Interviewer: Which surface of the target, a bacterial DUSAM domain-containing protein, does this nanobody cover? These are the starting sequences.

Target: MSEKIDWDPIRALARRVIREGAPLVLDDDVRALLRRTAREVGISDANAEQALSTEVGALELLRESSRRITDGSNRLMDALHRMYRHQKAGDFDSARQEMRDVLSVEVVPHYREVAEGQLEDLEDEP

Nanobody: QVQLQESGGGLVQPGGSLRLSCAASGFTIDDYSMSWVRQAPGEGREWVSYILRGAAPSYYADSVKGRFTIARDNVKNTLYLLMDSLKSDDTAVYYCARGKPGRLVVIDDEDVDVWGQGTQVTVSS

Designer: It covers a mostly helical face with a mix of hydrophobic and charged side chains, plus a loop near the N-terminus. Every structure and outcome here is computed, with nothing measured in a lab. Numbering runs sequentially along each chain, without an antibody scheme, and all mutations are in the nanobody.

Interviewer: Tyr59 in CDR2 rests against the target's Met77 and His81. Assume Tyr59→Phe is introduced. Is binding predicted to drop?

Designer: Yes, it is predicted to drop. Only a hydroxyl is removed, but no reliable bound arrangement emerges to show why that matters in this sequence.

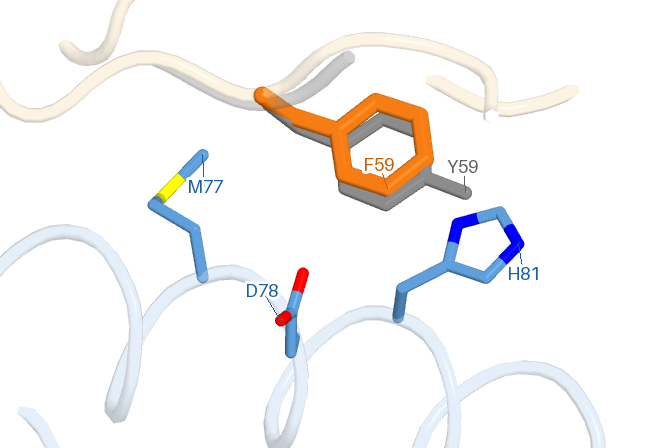
Tyr59→Phe beside target Met77, Asp78 and His81, with the old side chain gray, the new one orange and target residues blue. Each close-up shows one of several predicted models, with close polar atoms joined by dashes; only those that persist from model to model count as bonds in the text.

Interviewer: Tyr50, also in CDR2, lies against target Met77. What does Tyr50→Ala do to the interaction?

Designer: It loosens the predicted interaction, and the nanobody's placement becomes uncertain. Alanine is probably too short to replace the ring against methionine.

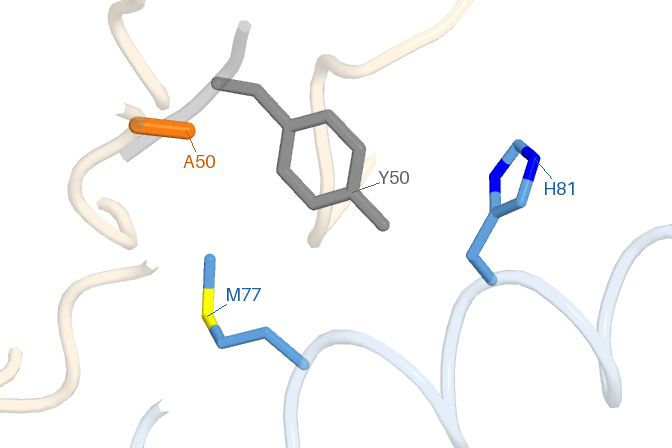
Tyr50→Ala near target Met77 and His81.

Interviewer: In CDR3, Asp108 forms a salt bridge with target Lys88, Glu110 grazes that lysine, and Asp111 touches and hydrogen-bonds to target Tyr84. Where does a design with Asp108→Asn, Glu110→Asp and Asp111→Asn land?

Designer: It is predicted below the current lead, still the starting design, and has no dependable bound structure. Removing two negative charges near a lysine may hurt, though no single mutation can be blamed.

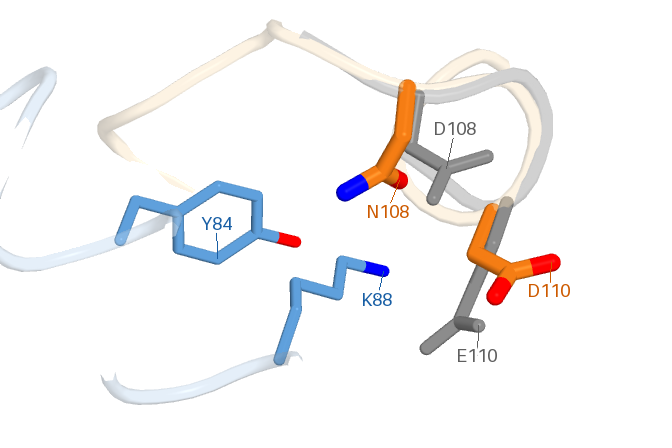
Asp108→Asn and Glu110→Asp laid onto the earlier design's pose, with target Tyr84 and Lys88.

Interviewer: Ala56 in CDR2 just brushes target Arg11. Does the Ala56→Arg design hold on more tightly?

Designer: Seemingly not; its predicted grip stays similar. Arginine makes a salt bridge with target Asp8, while the nanobody's Leu104 loses contact with target Leu80. The two effects may cancel, and alanine stays.

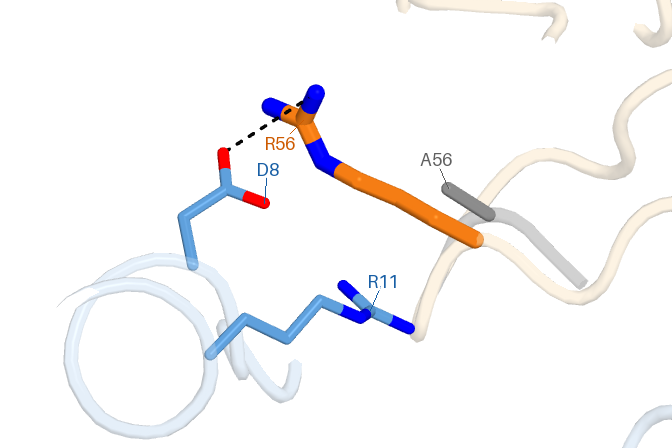
Ala56→Arg with target Asp8 and Arg11.

Interviewer: Return to Tyr50 and its contact with target Met77. How does a Tyr50→His design bind compared with the current lead?

Designer: About equally in the prediction, so tyrosine remains. Histidine keeps the Met77 contact and hydrogen-bonds to target His81. Set beside alanine, this suggests that a ring is useful here.

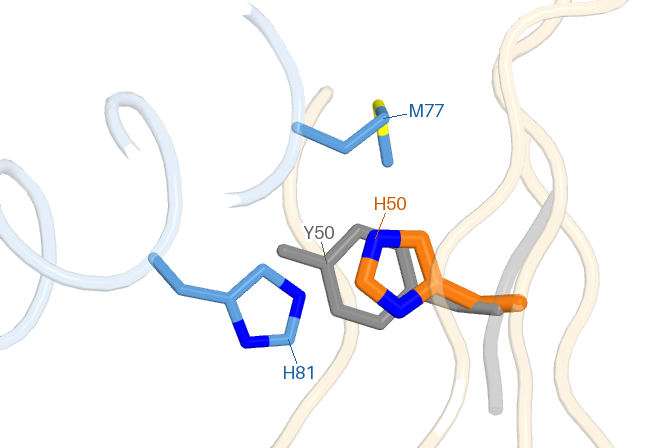
Tyr50→His next to target Met77 and His81.

Interviewer: Tyr50 meets target Met77, Val105 in CDR3 meets target Leu80 and Tyr84, and Asp111 hydrogen-bonds to that tyrosine. Do Tyr50→Gln, Val105→Glu and Asp111→Trp together cost us anything?

Designer: Yes, a great deal of predicted binding is lost, and the placement is unreliable. Losing a ring, putting charge against a hydrophobic patch and swapping a small polar group for a bulky one could each contribute.

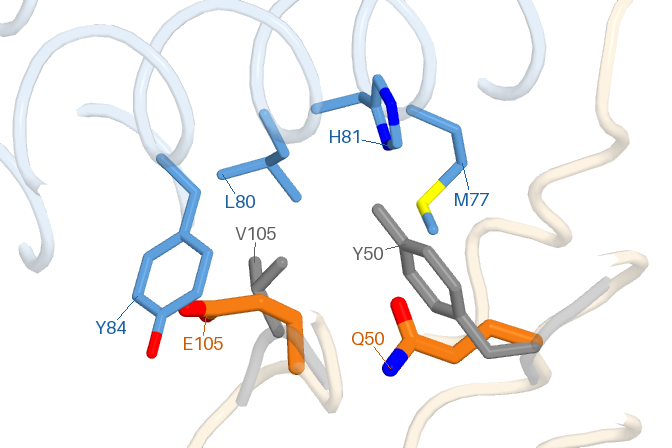
Val105→Glu and Tyr50→Gln overlaid on the earlier design's pose, with target Met77, Leu80, His81 and Tyr84.

Interviewer: Ala56 skims target Arg11, Tyr59 contacts target Met77 and His81, and Asp108 pairs with target Lys88. Assume Ala56→Trp, Tyr59→Phe and Asp108→Leu come together. Is binding predicted to drop?

Designer: Yes, it is predicted to drop sharply, leaving no trustworthy structure. Phe59 alone is already unfavorable in this background, and leucine cannot form the salt bridge, but each mutation's share is unknown.

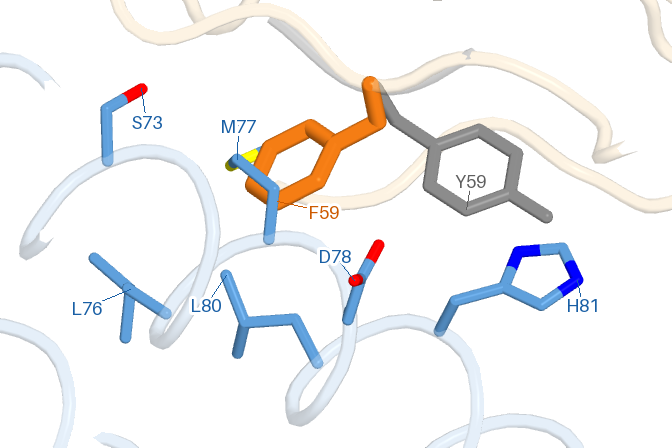
Tyr59→Phe from this variant, laid onto the earlier design's pose, with target residues including Met77, Asp78 and His81.

Interviewer: Pro57 in CDR2 sits against target Met77. Say what Pro57→Leu does to the interaction.

Designer: It tightens the predicted interaction, and this design becomes the current lead. Leucine reaches target Ser73, Leu76 and Tyr111 as well as Met77, and Tyr50 gains a hydrogen bond to target His81. The nanobody's Ala55 and Leu104 lose some packing, but the longer hydrophobic side chain probably more than compensates by covering surface that proline leaves open.

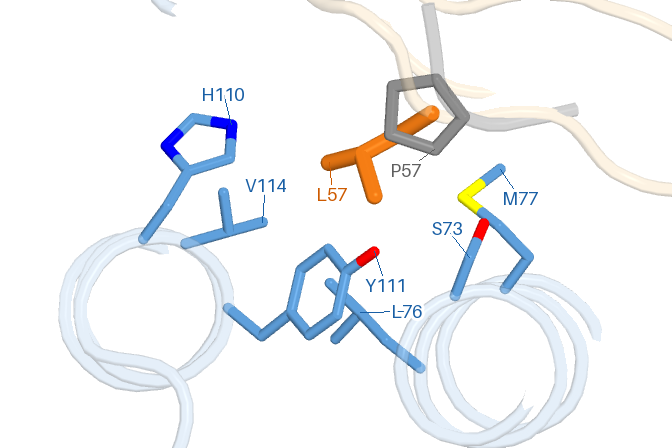
Pro57→Leu among target Ser73, Leu76, Met77, His110, Tyr111 and Val114.

Interviewer: Ile107 in CDR3 now lies against target His81, Tyr84 and Lys88. Where does Ile107→Glu land relative to the current lead?

Designer: On par in predicted binding, so it isn't carried forward. Glutamate still touches His81 and Tyr84, and it hydrogen-bonds to His81 while Tyr50 stops doing so. This position apparently tolerates charge when polar partners are within reach.

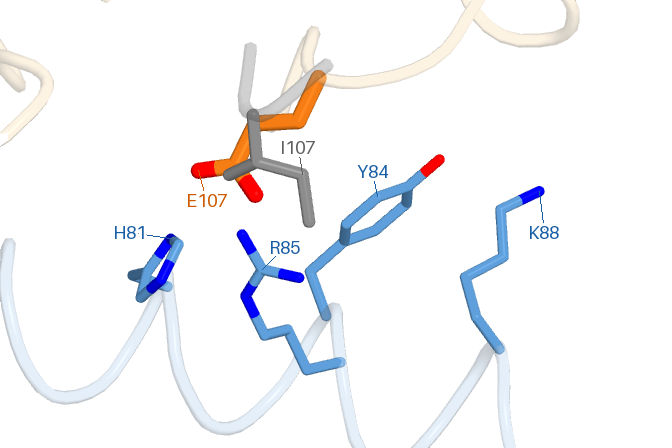
Ile107→Glu with target His81, Tyr84, Arg85 and Lys88.

Interviewer: Leu57 covers target Ser73, Leu76, Met77 and Tyr111, while Ser58 only skims Ser73 and Met77. In CDR3, Arg103 sits near target Lys88, another positive charge. Does a design with Leu57→Pro, Ser58→Ala and Arg103→Gln hold on more tightly?

Designer: Seemingly not; its modelled grip loosens. Proline keeps only Met77 and Tyr111, Ala58 stays peripheral, and Gln103 hydrogen-bonds to target Tyr84. Given the earlier single mutation at 57, losing leucine is the likeliest cause.

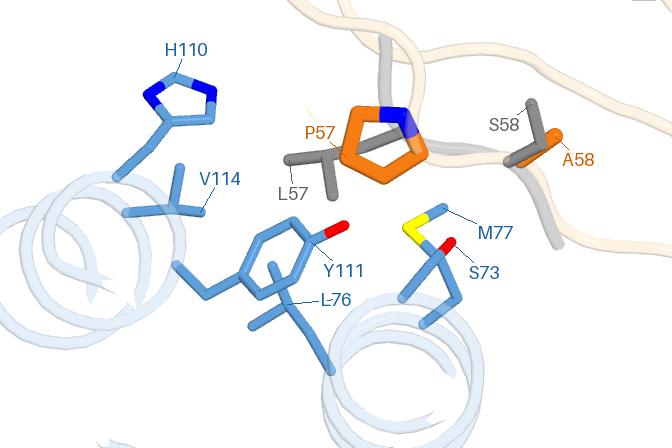
Leu57→Pro and Ser58→Ala with target residues including Ser73, Leu76, Met77 and Tyr111.

Interviewer: Ile29 in CDR1 has no lasting contact with the target. Describe how the Ile29→Leu design binds.

Designer: It is expected to bind much as the current lead does, and isoleucine stays. Leucine makes no consistent contact either, which probably explains the tie, even though hydrogen bonds to target His81 and Tyr84 appear elsewhere.

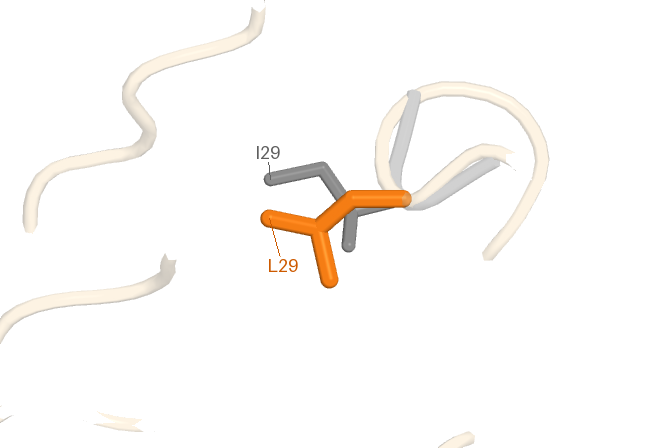
Ile29→Leu, with no target residue close enough to be drawn.

Interviewer: In the current lead, Tyr50 touches target Met77 and hydrogen-bonds to target His81. Does Tyr50→Ser cost any binding?

Designer: Yes, predicted binding is lost. Serine holds neither contact, so a hydroxyl on a short side chain seems no substitute for the ring's reach.

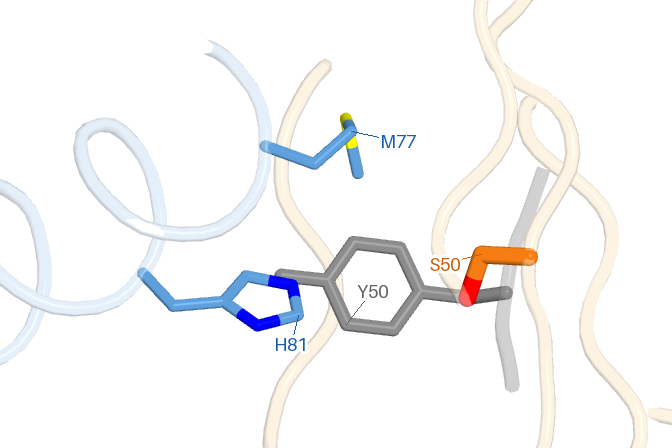
Tyr50→Ser alongside target Met77 and His81.

Interviewer: Ser58 in CDR2 lies at the fringe of target Ser73 and Met77. Suppose Ser58→Asp is introduced. Is binding predicted to drop?

Designer: No, it's predicted to stay level, and serine is retained. Aspartate remains at the fringe. Framework Lys65 loses its salt bridge with target Asp78, perhaps offset by renewed Leu104 packing and a hydrogen bond from the Ala56 backbone to target His110.

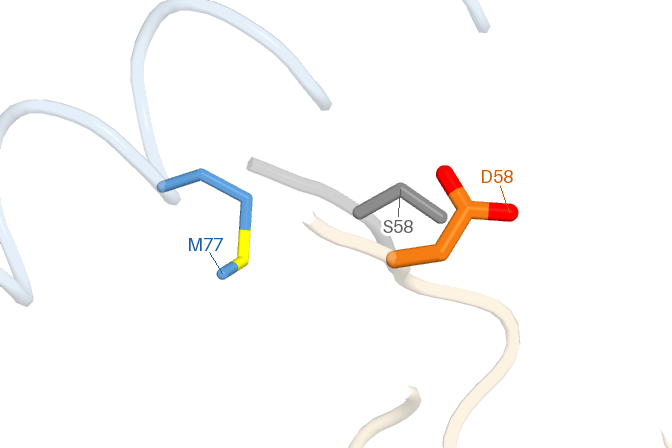
Ser58→Asp near target Met77.

Interviewer: Leu104 in CDR3 makes only glancing contact with target Gln118 in the current lead. What does Leu104→Ile do to the interaction?

Designer: It loosens the computed interaction. Isoleucine grazes Gln118 too, and Asp111 even gains a hydrogen bond to target Tyr84, so the contacts don't explain the loss.

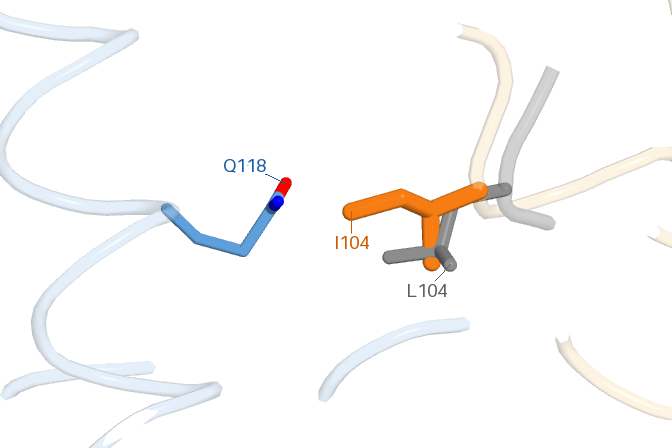
Leu104→Ile beside target Gln118.

Interviewer: Tyr59 still rests on target Met77 and His81. With Leu57 present, where does Tyr59→Phe land?

Designer: Above the current lead in predicted binding, so it takes over. Phenylalanine keeps the His81 contact, the Ala56 backbone hydrogen-bonds to target His110, and Leu104 settles against target Leu80 and Gln118, although the salt bridges to target Asp78 and Lys88 go. The same mutation is unfavorable with Pro57, so Leu57 may change how the loop sits and what suits position 59.

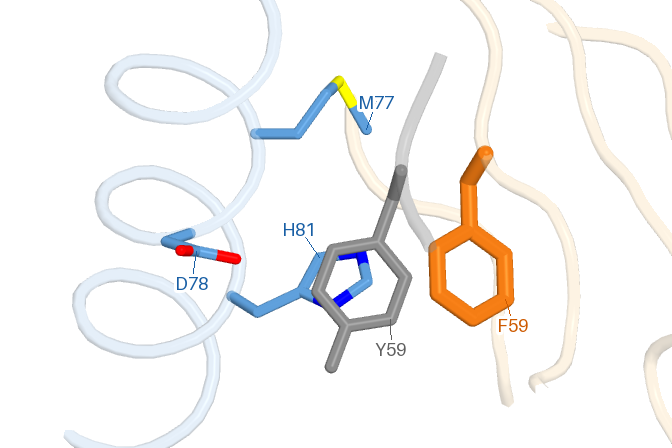
Tyr59→Phe with target Met77, Asp78 and His81.

Interviewer: Now Ala55 in CDR2 brushes target His110 and Val114. Ala56 touches target Ile5 and Trp7 and bonds to His110 through its backbone, and Phe59 lies on target His81. Does a design with Ala55→Ser, Ala56→Pro and Phe59→Tyr hold on more tightly?

Designer: Seemingly yes, by the prediction, and it becomes the current lead. Ser55 hydrogen-bonds to His110, Pro56 rests on Ile5, and Tyr59 contacts target Met77 and His81 while hydrogen-bonding to target Asp78. Asp108 regains its salt bridge, though Tyr50 lets go of His81 and Leu57 of target Leu76. Proline may steady the loop while the hydroxyls add polar contacts, but the credit belongs to the group.

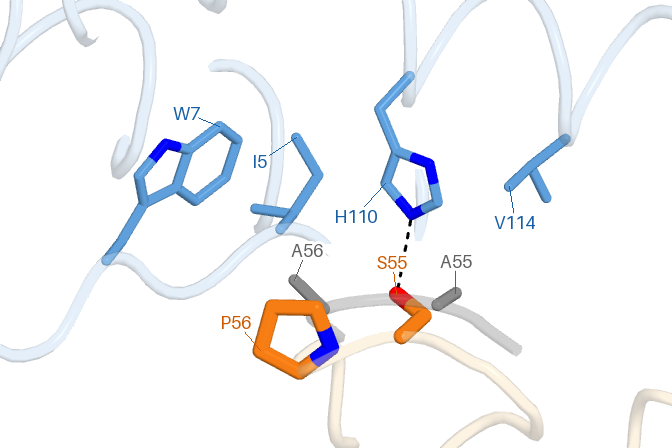
Ala56→Pro and Ala55→Ser with target Ile5, Trp7, His110 and Val114.

Interviewer: Which design is best overall?

Designer: That one, which is predicted to bind far better than the start. It carries Ala55→Ser, Ala56→Pro and Pro57→Leu, with tyrosine back at 59.

Its sequence is: QVQLQESGGGLVQPGGSLRLSCAASGFTIDDYSMSWVRQAPGEGREWVSYILRGSPLSYYADSVKGRFTIARDNVKNTLYLLMDSLKSDDTAVYYCARGKPGRLVVIDDEDVDVWGQGTQVTVSS

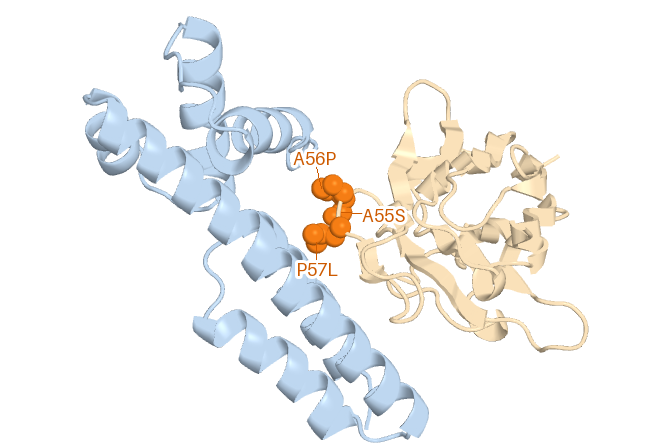
The whole final complex, with the target pale blue, the nanobody pale orange and side chains that differ from the start as orange spheres.

Interviewer: So what does this target want from a binder?

Designer: The predictions favor a CDR2 that surrounds target Met77, with leucine at 57 and a ring at 50, either tyrosine or histidine. At 59, the choice between tyrosine and phenylalanine depends on the neighbors, and Tyr59 does best alongside Ser55 and Pro56, which face target His110 and Ile5.

In CDR3, they favor keeping hydrophobic Leu104 and Val105 over target Leu80 and Tyr84, and acidic Asp108, Glu110 and Asp111 around target Tyr84 and Lys88, although the evidence for Val105 and the acids comes only from combined mutations. Positions 29, 58 and 107 each tolerate the one substitution tried.

They argue against small side chains at 50, proline at 57, isoleucine at 104, and combinations that strip the CDR3 acids or put charge at 105.